# Side-chain edits in a minibinder against TusB

The target was the sulfurtransferase complex subunit TusB.

Target sequence: MEVKNSIVYLFGFSSRFDAKLRSLLEILGEQIEENIKISIVLIHDGVIGASKQEILPRVLEDLINLPVNIYALIPDIKARGMDTKNLINQIIGIEYDDLVDILVESQKIVSWM

Starting binder sequence: SRQAVLEAVVDLTGEFAEFLRLFGGLNHRELGELAAKAAIMLLRMNPQVDKEELMQTTVVRFRELGFHEKTIAYFVENYRAQ

Structure prediction before any mutation:
Amino acid sequence: MEVKNSIVYLFGFSSRFDAKLRSLLEILGEQIEENIKISIVLIHDGVIGASKQEILPRVLEDLINLPVNIYALIPDIKARGMDTKNLINQIIGIEYDDLVDILVESQKIVSWM
Amino acid sequence: SRQAVLEAVVDLTGEFAEFLRLFGGLNHRELGELAAKAAIMLLRMNPQVDKEELMQTTVVRFRELGFHEKTIAYFVENYRAQ
Repeated sequence: MEVKNSIVYLFGFSSRFDAKLRSLLEILGEQIEENIKISIVLIHDGVIGASKQEILPRVLEDLINLPVNIYALIPDIKARGMDTKNLINQIIGIEYDDLVDILVESQKIVSWM
Repeated sequence: SRQAVLEAVVDLTGEFAEFLRLFGGLNHRELGELAAKAAIMLLRMNPQVDKEELMQTTVVRFRELGFHEKTIAYFVENYRAQ
């Protein structure tokens, strides 16, 4: 399957410091209107907050409601003592092998870490 | 041109390997194997690129990027096995 006009964002900042994610969301809004296929891969501290919560921070709620693919790197979740079975439904846990597929299949990689 | 595509594929392979190196927890064998997977996927997407030339140019790029020789050896081994 060939993907045209696709971008993957590697996002490594904790959602507890929501200014970074808020800034990304503004950019995503414009790209979605241009029919760009967007994937977000949460890595490092970016996996923090990807677990199900009774009250989601507003920035995370806004992210999961966008028409974008959202992944979280399982090794980073485990390194932080988090439970991989408790991911938010819209977030897909992936391994390194899956990460390579996502990176190679995307036309552009943008790192926010 | 074919040379420009080769250089772009080598650049992308280097970027993927650098990202993998930054994630930690990967030993030399694992990093080499995953980098080889990335390179082979890019080769298949760009059939004008020569398989051996891509490998040799990527090895030079990995040395420039400071990858350990064990990682490079595993990269070559896994790349050629495909």

All structures and effects were computed rather than measured, with each effect drawn from a comparison of predicted interfaces.

1. The first candidate combined F23S in helix 1 with M41W in helix 2, and predicted affinity fell below that of its parent, the starting design. Binder F23 had rested against target I43, L73, Y96 and L99, and binder M41 against target D101 and V104. The candidate could not be placed reliably, so either lost hydrophobic surface or added bulk may have been responsible.

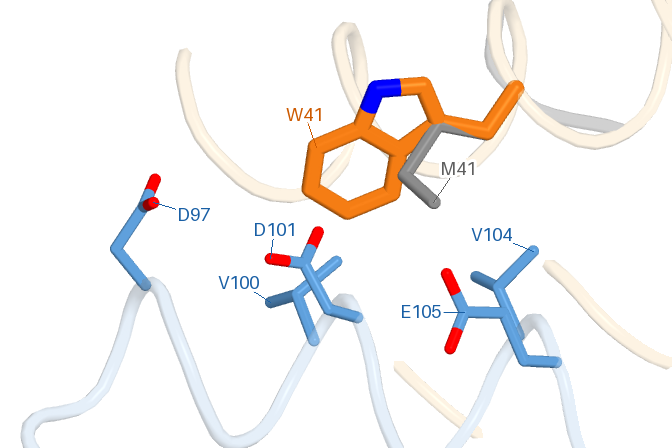
M41W laid onto the parent's pose, with the old side chain gray, the new one orange and target D97, V100, D101, V104 and E105 blue. Only one of the repeated predictions is pictured each time, with dashes for its possible hydrogen bonds; the text counts only contacts that most of the models share.

2. With L22M, K37Q and L42F, predicted affinity fell. In the parent, binder L22 grazed target H44 and M113, K37 formed salt bridges with target D97 and D101, and L42 lay against target V104. No dependable binding mode emerged, and the three effects could not be separated.

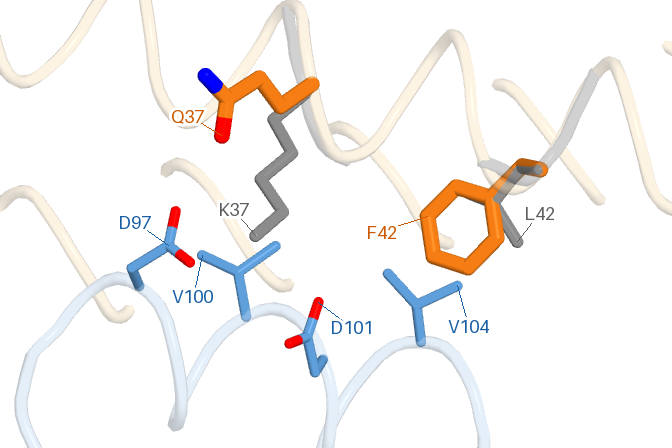
K37Q and L42F laid onto the parent's pose, beside target D97, V100, D101 and V104.

3. Combining F16W, L22H and M41N lowered predicted affinity. Binder F16, in helix 1, had covered target L103, V104 and I109. Tryptophan may have crowded that patch, or asparagine may have been too short to replace methionine, but the uncertain placement left this unresolved.

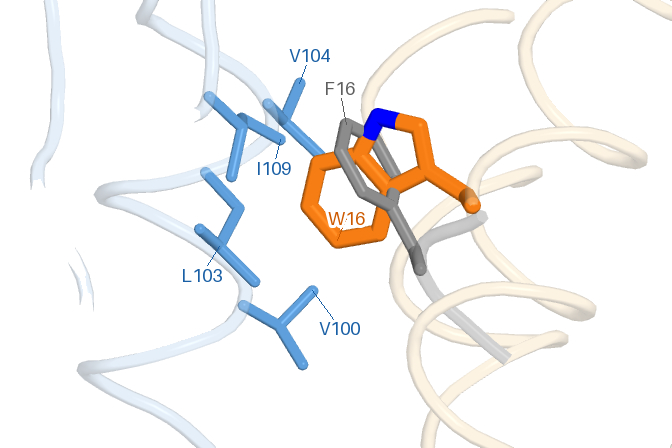
F16W beside target V100, L103, V104 and I109.

4. M41W was tried alone, and predicted affinity fell. The flexible methionine had fitted against target D101 and V104, whereas the tryptophan candidate had no well-defined position on TusB. A broad, rigid ring probably fitted poorly against this stretch of the target helix.

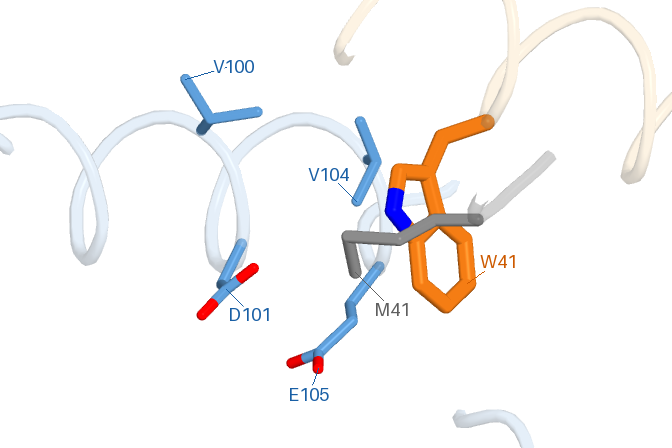
M41W beside target V100, D101, V104 and E105.

5. On its own, K37Q reduced predicted affinity. The lysine, in helix 2, had lain across target V100 while pairing with target D97 and D101. The new complex was too uncertain to interpret, but neutral glutamine cannot form salt bridges, which suggested that this parent needed a positive charge facing the aspartates.

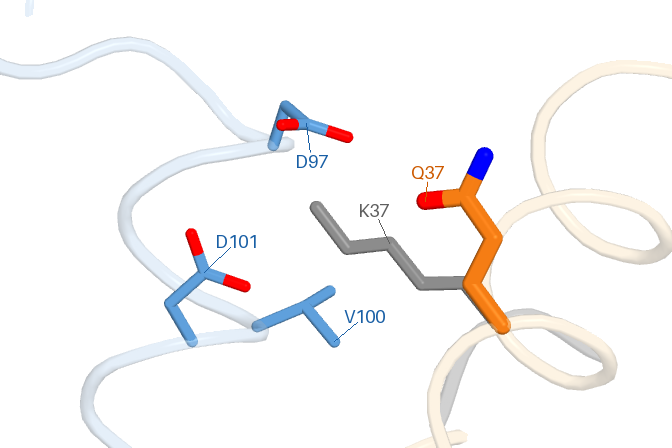
K37Q laid onto the parent's pose, near target D97, V100 and D101.

6. Predicted affinity fell with L34V in helix 2. The leucine had reached target Y96 and V100, and the shorter valine may have been unable to span that gap, although no reliable structure confirmed this. The starting design remained the parent.

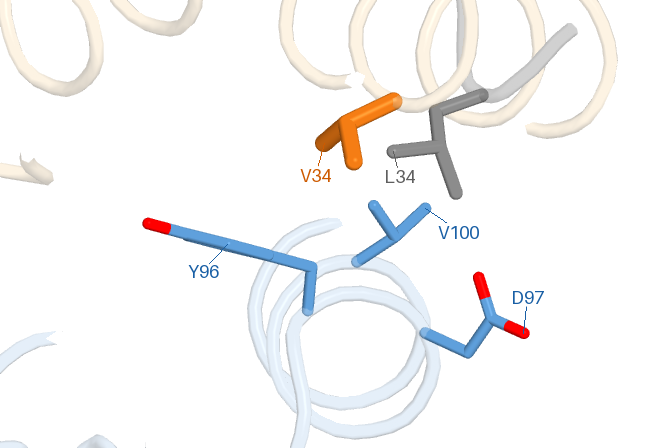
L34V beside target Y96, D97 and V100.

7. The next candidate paired L26I with E33R, and predicted affinity rose sharply. Binder loop position 26 lay against target Y96 with either side chain. In helix 2, E33 had made no lasting contact, whereas R33 formed a salt bridge with target D97. Reversing the charge beside an acidic patch was a plausible cause, though this pair alone could not establish it. Both edits were carried forward.

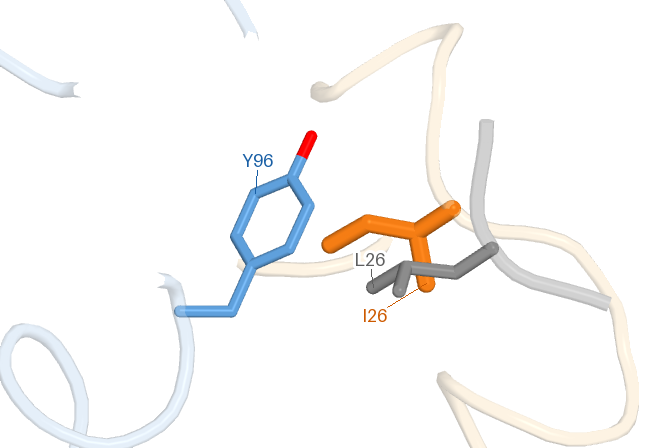
L26I beside target Y96.

8. F23L raised predicted affinity and was kept. In the parent, the phenylalanine had contacted target I43, H44, L73, Y96 and L99. Leucine retained only the packing against target I43, but a backbone hydrogen bond to target H44 appeared, and binder L22 settled against target M113. The smaller side chain may have let this end of helix 1 sit more favorably.

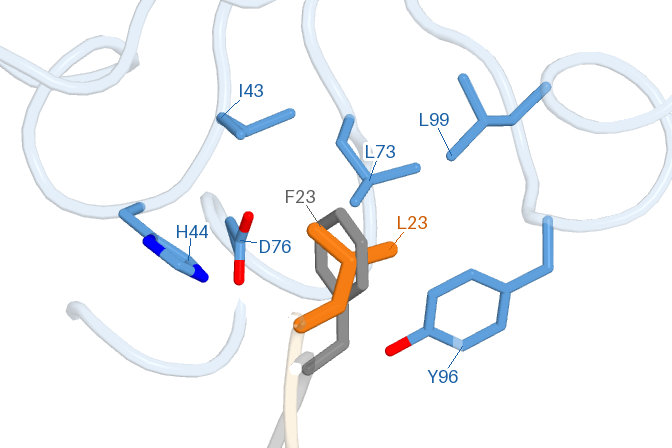
F23L among target I43, H44, L73, Y96 and L99.

9. Together, F19I and K37I left predicted affinity about level, and neither was kept. Binder position 19, in helix 1, traded target L10, L103 and M113 for I109, while position 37 lost both salt bridges. Binder M45 gained contact with target V104, and binder L22 drew away from target M113. Losing the lysine seemed more tolerable than in candidate 5, perhaps because binder R33 now supplied a nearby positive charge.

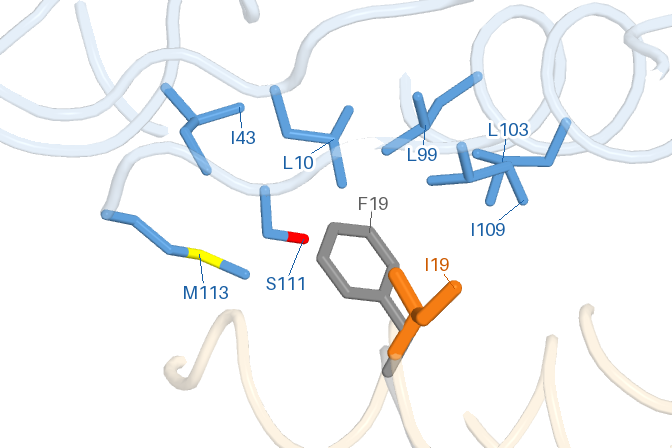
F19I among target L10, L103, I109 and M113.

10. G24F, in the binder's loop, lowered predicted affinity. Glycine had only brushed target Y96, and the added ring did no more than brush target H44 and Y96, while binder L22 lost its packing against target M113. Glycine permits backbone shapes that other residues resist, so the edit may have strained the loop.

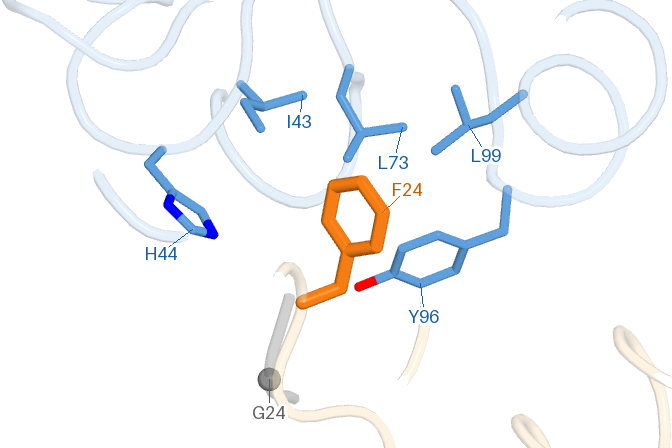
G24F near target I43, H44 and Y96.

11. With F16I, predicted affinity rose substantially, and the candidate became the parent. Isoleucine stayed against target L103 and V104 but gave up the ring's contact with target I109. The contacts alone did not explain the gain; a compact aliphatic group may simply have fitted the target helix better.

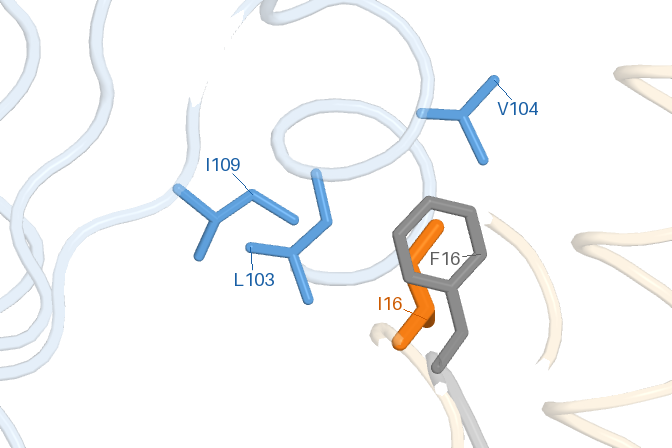
F16I beside target L103, V104 and I109.

12. The combination of I16S, F19V and R33P brought a fall in predicted affinity. Binder S16 lost target V104, V19 kept target L10 but exchanged I109, S111 and M113 for L103, and P33 lost the salt bridge to target D97. Other contacts shifted too, with binder L20 leaving target V100. Lost hydrophobic surface, lost charge and a proline within helix 2 could each have contributed.

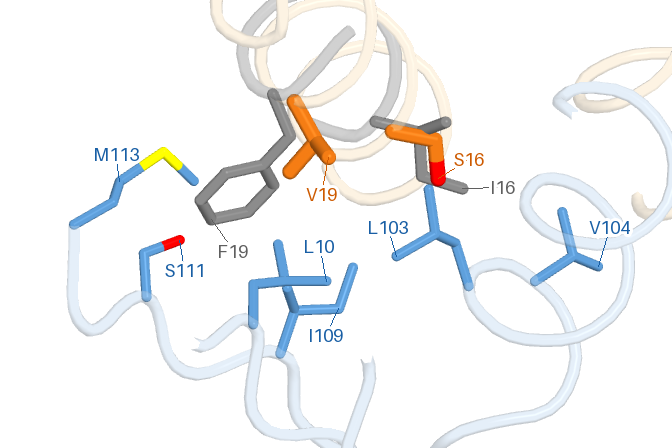
F19V and I16S near target L10, L103, V104, I109 and M113.

13. The reversion I26L made no appreciable difference to predicted affinity, so the parent kept I26. Both isomers lay against target Y96. Their equivalence here suggested that E33R had supplied most of the gain in candidate 7.

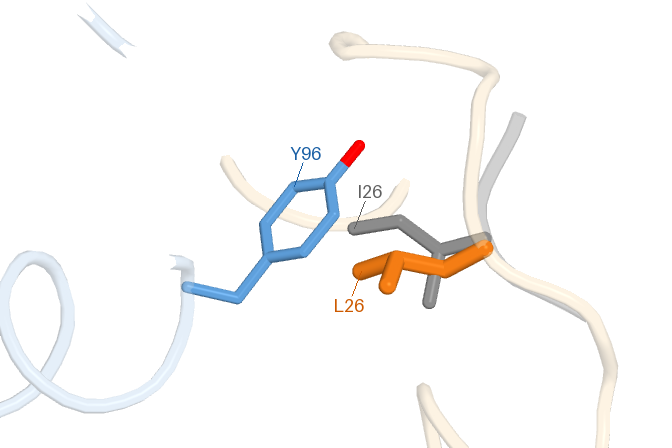
I26L beside target Y96.

14. When I26M was paired with M41K, predicted affinity held steady, and the parent was retained. Binder M26 still met target Y96, and binder L23 gained packing against target H44. Binder K41 preserved the contacts with target D101 and V104 and added salt bridges to target D101 and E105. Its slender chain apparently fitted where tryptophan had not, but the ion pairs may only have repaid the cost of shedding water.

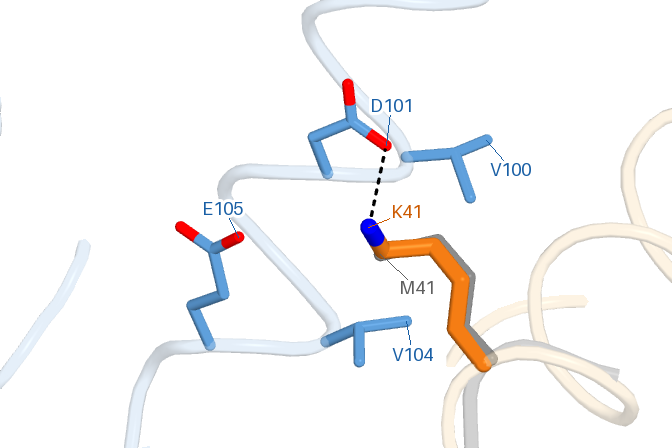
M41K beside target V100, D101, V104 and E105.

15. Two tyrosine edits, I16Y and M45Y, reduced predicted affinity. Binder Y16 reached target I109 as well as L103 and V104, much as phenylalanine had. In helix 2, Y45 pressed against target V104, which methionine had only skimmed. The fall despite broader contact was consistent with position 16 disfavoring aromatic rings, although Y45 could have shared the blame.

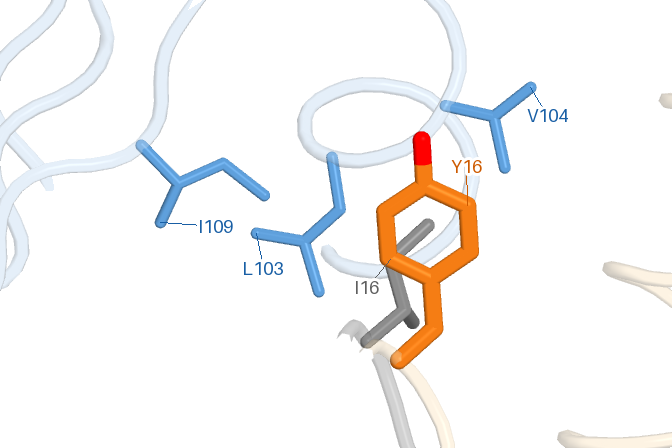
I16Y beside target L103, V104 and I109.

16. With I26Y and A38W, predicted affinity fell steeply. Binder I26 had rested on target Y96, while A38, in helix 2, made glancing contact with target V100 and V104. No trustworthy arrangement was obtained. Tryptophan may have wedged the helices apart where only a methyl group had stood, but an effect of the loop tyrosine could not be excluded.

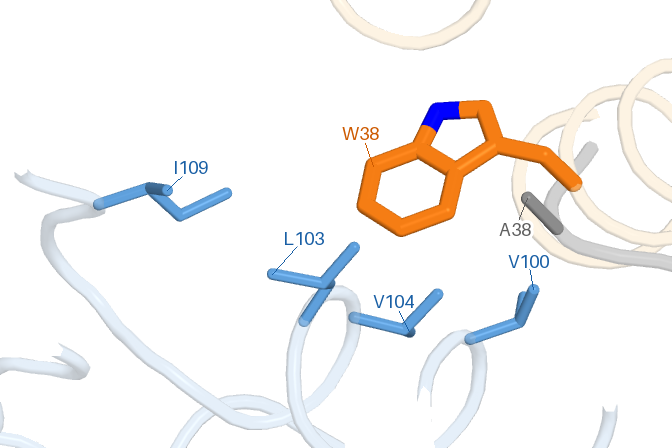
A38W near target V100, L103, V104 and I109.

17. Three edits in helix 1, L12K, F19V and L22A, raised predicted affinity and were carried forward. Binder L12 had scarcely reached target V104 and I109. The lysine lay against target I109, formed a salt bridge with target E2 and hydrogen-bonded to the backbone of target L103, V104 and S106. Carbonyls at the end of a helix suit such a positive group.

Binder V19 kept only target L10, giving up I109, S111 and M113, and A22 remained marginal. Binder E15 gained contact with target I109, and binder M45 with target M1 and E2. The lysine offered the likeliest explanation, but it was never tried alone.

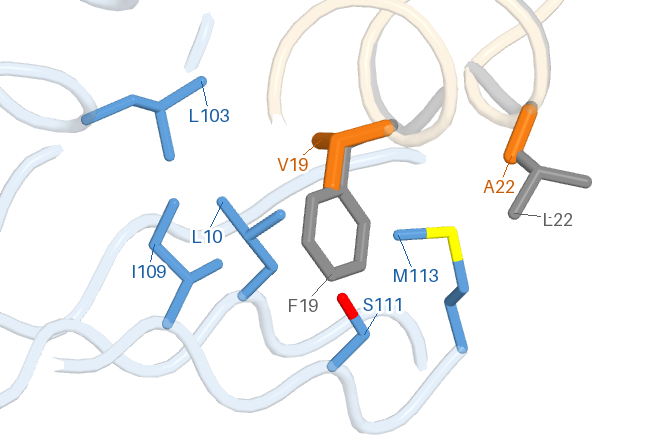
F19V and L22A near target L10, L103, I109, S111 and M113.

18. A22S left predicted affinity essentially unchanged and was not kept. Alanine and serine both made only faint contact with target H44 and M113, so the added hydroxyl probably had little to gain or disturb.

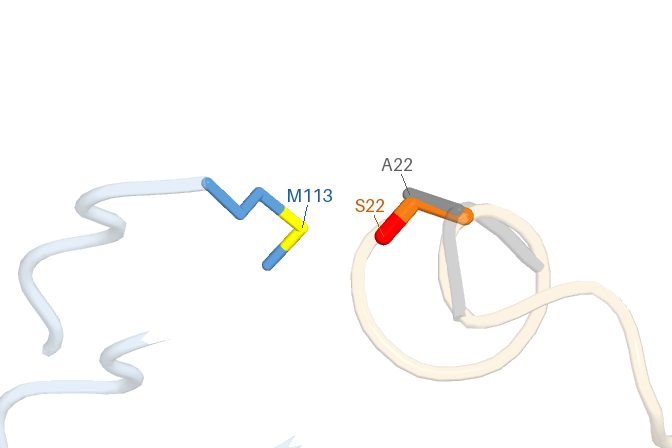
A22S beside target M113.

Candidate 17 was the best overall, with a predicted affinity far above that of the starting design. It carried L12K, F16I, F19V, L22A, F23L, L26I and E33R, and its interface was modelled with confidence.

Final binder sequence: SRQAVLEAVVDKTGEIAEVLRALGGINHRELGRLAAKAAIMLLRMNPQVDKEELMQTTVVRFRELGFHEKTIAYFVENYRAQ

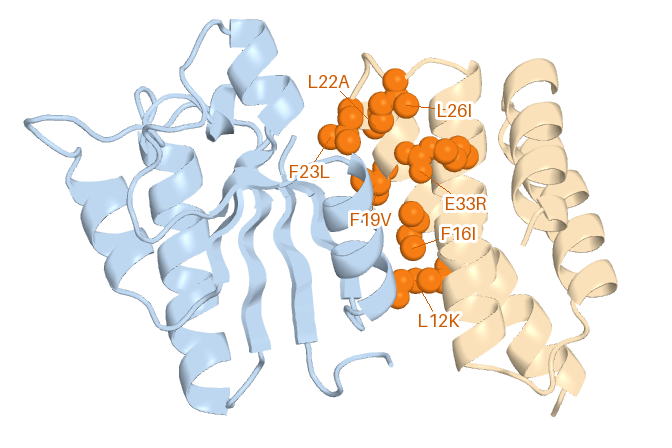
The final complex, with the target pale blue, the binder pale orange and side chains that differ from the start as orange spheres.

Against TusB, the predictions favored a hydrophobic face built from moderately sized aliphatic side chains. The clearest preferences were for binder I16 against target L103 and V104, and binder L23 against target I43, each outperforming phenylalanine. Binder position 34 did better with leucine than valine against target Y96 and V100, while position 26 accepted leucine, isoleucine or methionine. Binder V19, L20, M41, L42 and M45 completed this face, and position 22 took either alanine or serine.

Around that face, the predictions favored positive charge: binder R33 and K37 opposite the acidic patch of target D97 and D101, and probably binder K12 between target E2 and the end of the target helix. They disfavored tryptophan at binder position 41, phenylalanine in place of the loop's G24, and glutamine at 37 when R33 was absent. On the weaker evidence of combined edits, they also argued against serine at binder positions 16 or 23, proline at 33 and large rings at 16 or 38.